The surface that this nanobody covers on its target, a bacterial toxin of the type II RelE/ParE family, is made of an extended strand and the helices beside it. It offers exposed backbone along the strand and a spread of hydrophobic side chains, with charged and polar groups around the rim.

The target sequence is: MQQRPQHLDLAMTYSAYREIEMVPQDAVEHVSQAILALADDPCPEGAVMLEDARGCYYLAVDGWYILYHLSEGMDSLTILGVLDGPEHTVH

The starting binder is: EVQLVESGGGLVQPGRSLTLSCAASGFTSSPFFMGWYRQAPGKQRELVAAILVGFPVYADSVKGRFTISRDNAKNSIYLQMNSLRPEDTALYYCAANVLEDLKTYWGQGTQVTVSS

Residues are numbered sequentially along each chain, without an antibody numbering scheme. All structures and effects on binding here are computed rather than measured. Each round alters the incumbent, the best design so far.

What happens to affinity when E100Q is introduced into the binder's CDR3? Predicted affinity holds steady, and the starting design stays. Glu100 makes a backbone-to-backbone hydrogen bond with target Met12 and also bonds to the backbone of target Tyr14. Glutamine keeps the former and loses the latter, which suggests that neither the charge nor the bond to Tyr14 matters much.

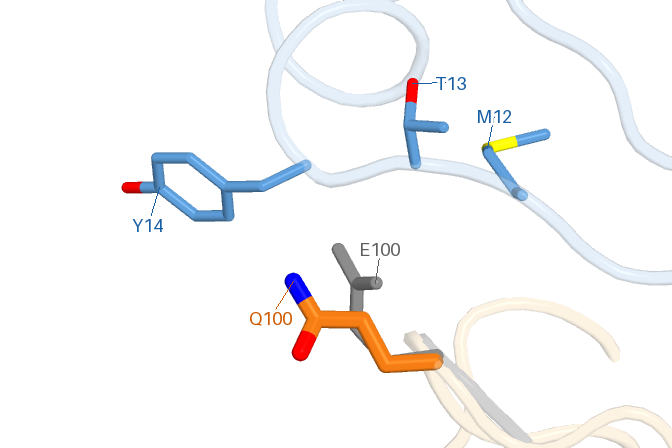
E100Q is shown near target Met12, Thr13 and Tyr14, with the old side chain gray, the new one orange and target residues blue. In every panel, a dashed line is a polar contact in that particular model; the description keeps to bonds found in a majority of the models.

Would L52M and V53I together strengthen the binder's grip? No, the modelled grip is far weaker, and the pair is dropped. In CDR2, Leu52 rests against target Ser32, Ile35 and Leu36, while Val53 meets target Met12, Tyr17, Ile20 and Glu21. Both replacements remain hydrophobic, so shape may be the difficulty, but the variant cannot be placed reliably and neither change can be singled out.

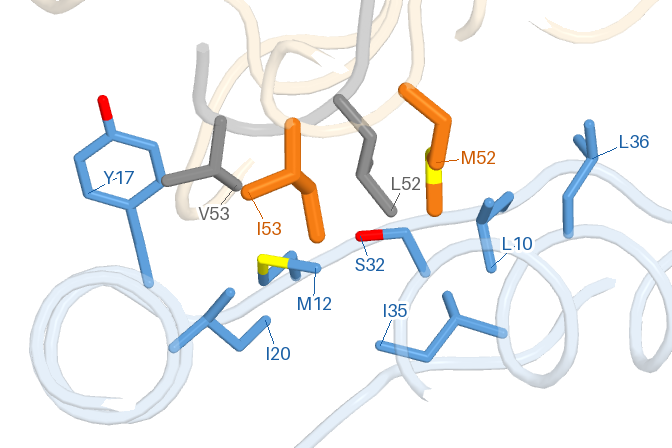
L52M and V53I are shown among target Met12, Tyr17, Ile20, Ser32, Ile35 and Leu36.

Should we worry about what L52Y and D101S do to binding? Yes, it is predicted to worsen, so the incumbent stands. Tyrosine puts a large ring where the binder's Leu52 fits against a helix, and serine removes the charge of Asp101, a CDR3 residue that only grazes target Leu10 and Ala11. Crowding at position 52 is plausible, though there is no dependable structure to confirm it.

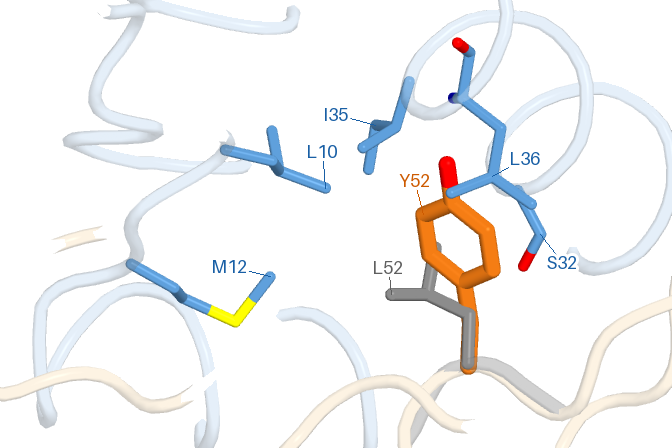
L52Y is laid onto the earlier design's pose, beside target Ser32, Ile35 and Leu36.

Which binds more strongly, T104R or the incumbent? The incumbent does, by a wide predicted margin. Thr104 in CDR3 lies against target Asp9 and hydrogen-bonds to it. Arginine might seem a natural partner for an aspartate, yet the variant finds no convincing position on the target. Perhaps this spot beside the strand has room only for a short side chain.

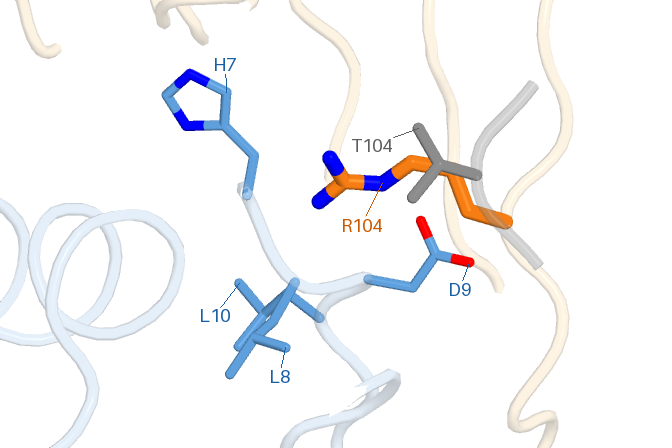
T104R is shown with target His7, Leu8, Asp9 and Leu10.

Do F32V and L102M make the nanobody bind better? No, computed binding is much worse, and neither is kept. Phe32 in CDR1 spreads its ring across target Leu10, Ala11, Met12 and Tyr17, whereas Leu102 in CDR3 merely brushes the surface. Losing the ring is the likelier cause, but this round does not separate the changes, and the new contacts are uncertain.

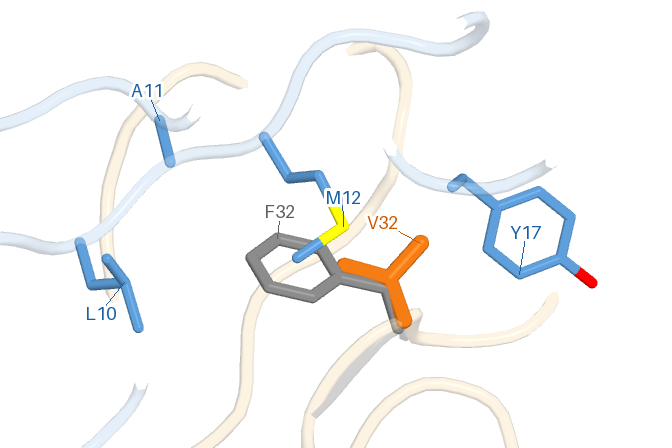
F32V is shown with target Leu10, Ala11, Met12 and Tyr17.

How does affinity respond to F55T in CDR2? Predicted affinity rises sharply, and this variant becomes the incumbent. Phe55 leans on target Ile20 and Val28; threonine keeps Val28 and exchanges Ile20 for target Ser32. Nearby, the binder's Val53 loses touch with target Glu21. A small side chain with both a methyl and a hydroxyl may suit this partly polar site better than a bulky ring.

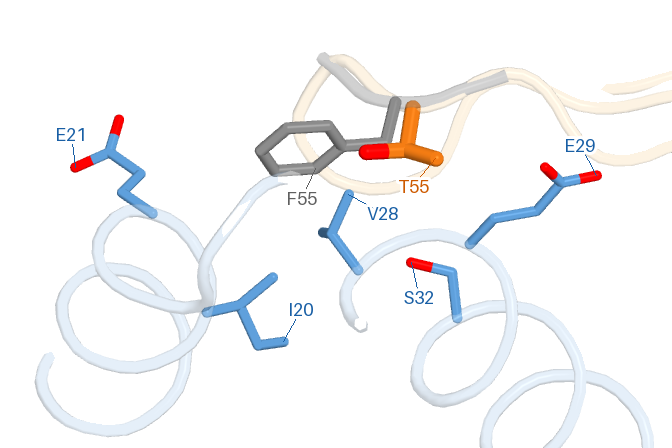
F55T is shown with target Ile20, Glu21, Val28, Glu29 and Ser32.

Would T55A tighten the hold on the target? No, it greatly weakens the predicted hold, so Thr55 stays. Alanine still reaches target Val28 but no longer meets target Ser32. Removing bulk therefore seems to be only part of threonine's advantage, with the rest coming from what its branched side chain can reach.

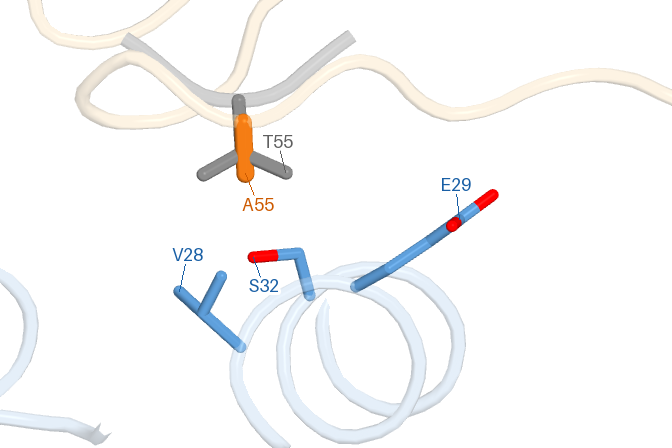
T55A is shown with target Val28, Glu29 and Ser32.

Is there cause for concern if S29F and L102P go in together? No, they are predicted to enhance binding, and both are carried forward. Position 29 in CDR1 has no consistent contact with the target as either serine or phenylalanine. The binder's Leu102 skims target Asp9, Ala11, Ser76 and Thr78, and proline skims just Asp9 and Ala11. These contacts do not explain the gain, although proline might help by stiffening CDR3.

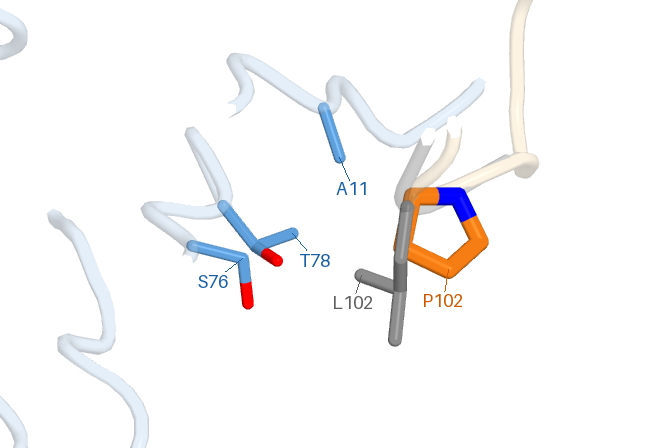
L102P is shown near target Ala11, Ser76 and Thr78.

How does a variant with F33S and V53P rank against the incumbent? The incumbent is modelled as far stronger and keeps its place. Phe33 in CDR1 presses on target Leu36, which serine hardly reaches. Proline at binder position 53 retains target Tyr17 and Ile20 but loses Met12, and the hydrogen bond from the binder's Thr104 to target Asp9 also disappears. Any of these losses could contribute.

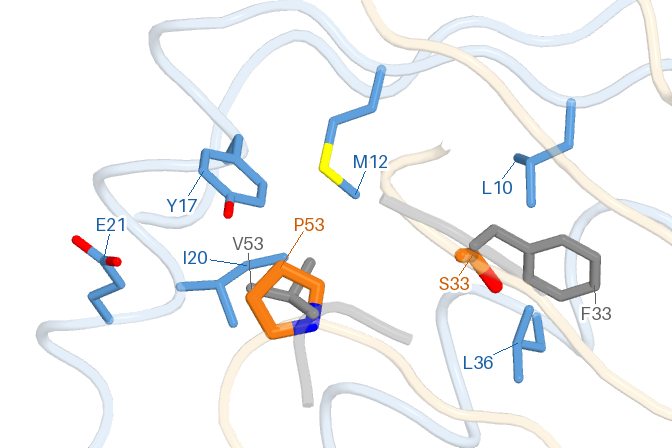
F33S and V53P are shown with target Met12, Tyr17, Ile20 and Leu36.

Does the pair V53E and V57W improve binding? No, predicted binding is far poorer, and both CDR2 valines remain. Glutamate brings a charge to where Val53 sits among target Met12, Tyr17 and Ile20. Tryptophan needs much more room than Val57 occupies against target Ser32, Gln33 and Leu36. Either could be disruptive, and no trustworthy arrangement emerges to tell us which.

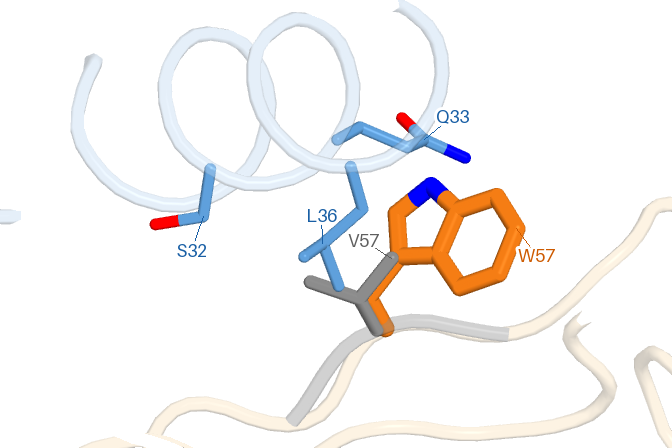
V57W is laid onto the earlier design's pose, beside target Ser32, Gln33 and Leu36.

What becomes of affinity with F33N and P56K? Computed affinity rises, giving us a new incumbent. The binder's Asn33 only brushes target Leu10 and Leu36, and its Lys56, like the proline before it, scarcely meets target Glu29. Elsewhere, binder Val53 trades target Met12 for Glu21, binder Leu99 leaves target Tyr14, and binder Glu100 loses its backbone bond to target Met12. The contacts offer no clear reason for the improvement, but the ring at position 33 appears dispensable in this combination.

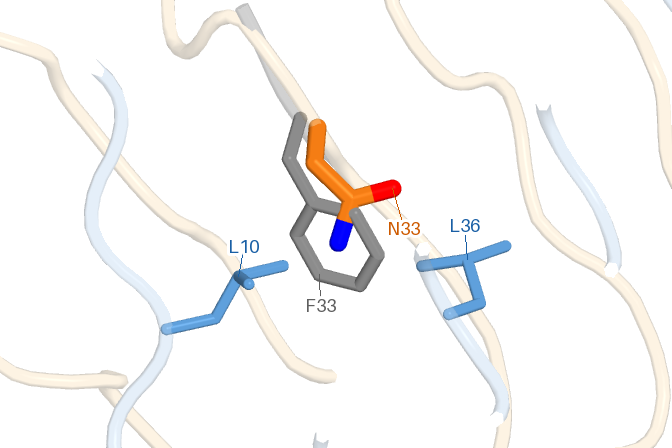
F33N is shown with target Leu10 and Leu36.

Would T55L with K56L give a firmer grip? No, the expected grip is much weaker, and the pair is set aside. The binder's Thr55 now nestles against target Val28, Glu29 and Ser32, while its Lys56 remains peripheral. The variant's placement is unresolved, but a poor fit for the larger, nonpolar leucine would agree with threonine's advantage over phenylalanine.

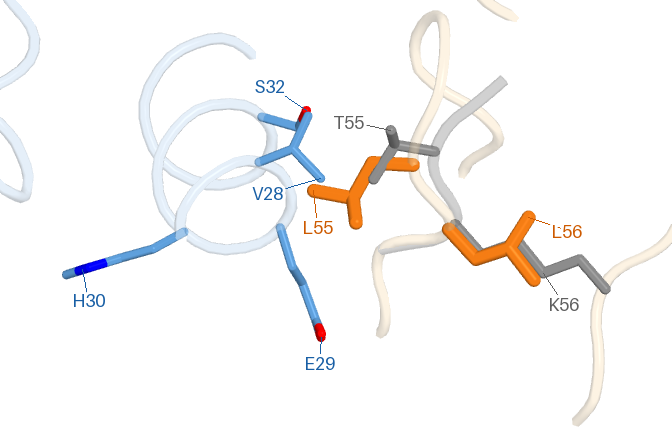
T55L and K56L are laid onto the earlier design's pose, near target Val28, Glu29, His30 and Ser32.

Should we be uneasy about N97V in CDR3? Yes, binding is predicted to fall steeply, so Asn97 is retained. It lies against target Leu10 and hydrogen-bonds to that residue's backbone. Valine's side chain cannot make such a bond, and the variant has no well-defined bound position. Leaving the strand's backbone without a partner is a likely cost.

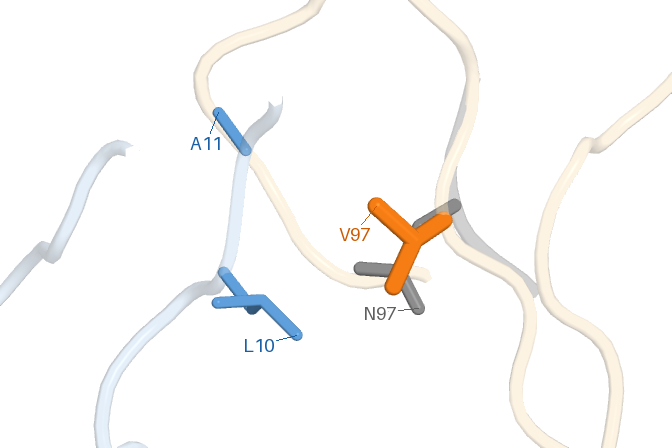
N97V is shown with target Leu10 and Ala11.

Which holds the target more tightly, the incumbent or a variant with N97Q and L99F? The prediction heavily favors the incumbent. Glutamine keeps the amide of the binder's Asn97 but extends it by a carbon, and phenylalanine enlarges Leu99, the CDR3 residue resting on target Met12 and Tyr17. Both may overshoot a close fit, though the modelled complex is too uncertain to show it.

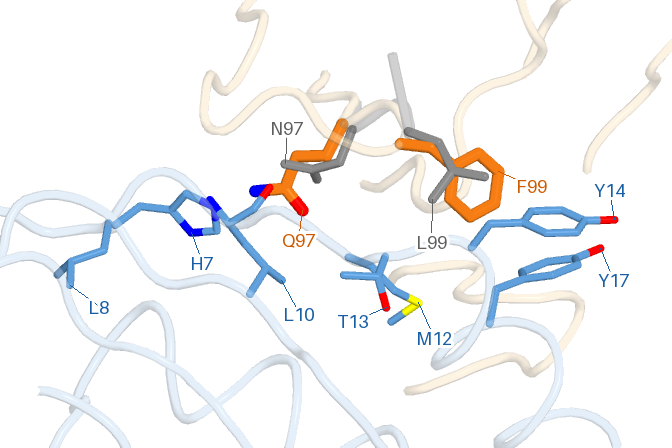
N97Q and L99F are shown with target Leu10, Met12, Tyr14 and Tyr17.

Do K56P and N97Q make for better binding? No, it is predicted to be worse, and the incumbent stays. The restored Pro56 grazes target Glu29 as lysine does, while Gln97 still touches target Leu10 but loses the hydrogen bond to its backbone. That suggests the amide's reach matters, although other contacts move too. The binder's Leu99 and Glu100 regain target Tyr14 and Met12, its Val53 and Thr55 lose target Glu21 and Glu29, and its Arg45 replaces its Tyr37 against target His7.

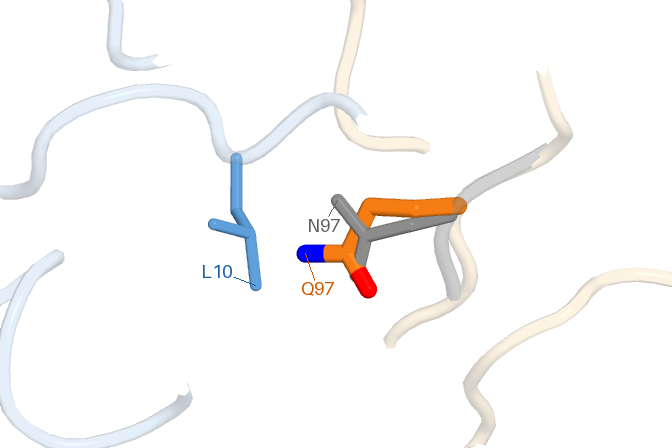
N97Q is shown beside target Leu10.

What happens to affinity with F32V on its own? Predicted affinity drops sharply, and Phe32 stays. Its ring covers target Leu10, Met12 and Tyr17, of which valine reaches only Tyr17. The binder also shifts on the target, and its Thr55 comes away from target Ser32. With the change isolated, we can infer that the ring helps seat the whole nanobody.

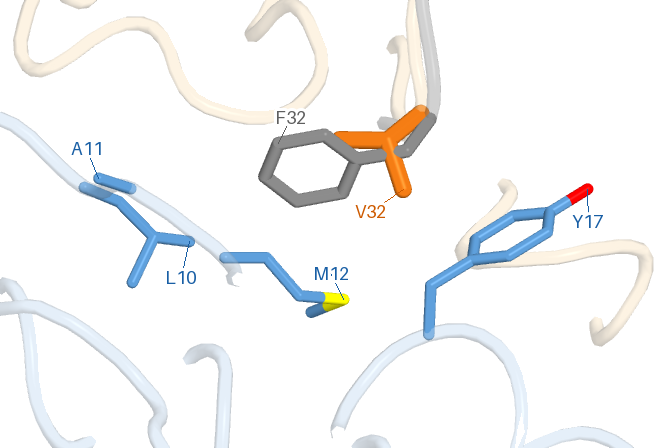
F32V is shown against target Leu10, Ala11, Met12 and Tyr17.

The best design overall comes from the eleventh round. It carries S29F, F33N, F55T, P56K and L102P, has a confidently modelled interface, and is predicted to bind far more strongly than the start.

Its sequence is: EVQLVESGGGLVQPGRSLTLSCAASGFTFSPFNMGWYRQAPGKQRELVAAILVGTKVYADSVKGRFTISRDNAKNSIYLQMNSLRPEDTALYYCAANVLEDPKTYWGQGTQVTVSS

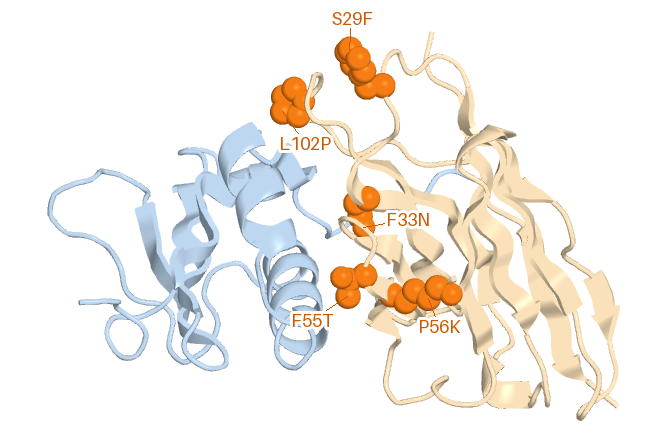
The whole final complex is shown with the target pale blue, the binder pale orange and the side chains that differ from the start as orange spheres.

So what does this target want from a binder? Along the strand, the predictions favor short polar side chains: Asn97 bonding to the backbone of target Leu10, and Thr104 beside target Asp9 and Leu10. Over target Met12 and Tyr17 they favor an aromatic ring at binder position 32, with Leu99 alongside. Against the helices they favor a compact threonine at position 55 and the modest aliphatic side chains of Leu52, Val53 and Val57, though these three and Leu99 are tested only in paired changes. The binder's framework completes the interface with contacts that no round tests directly: Tyr37 and Trp106 on target His7, Leu47 on target Leu36, and a salt bridge from Lys63 to target Glu29.

The predictions leave more freedom at binder positions 29, 33, 56, 100 and 102, although the result can depend on the accompanying change. They argue against shrinking Phe32, giving up the hydrogen bond of Asn97, putting arginine at 104, or replacing Thr55 with either alanine or a bulky hydrophobic residue. More tentatively, they disfavor extra bulk or charge where CDR2 already fits against the helices.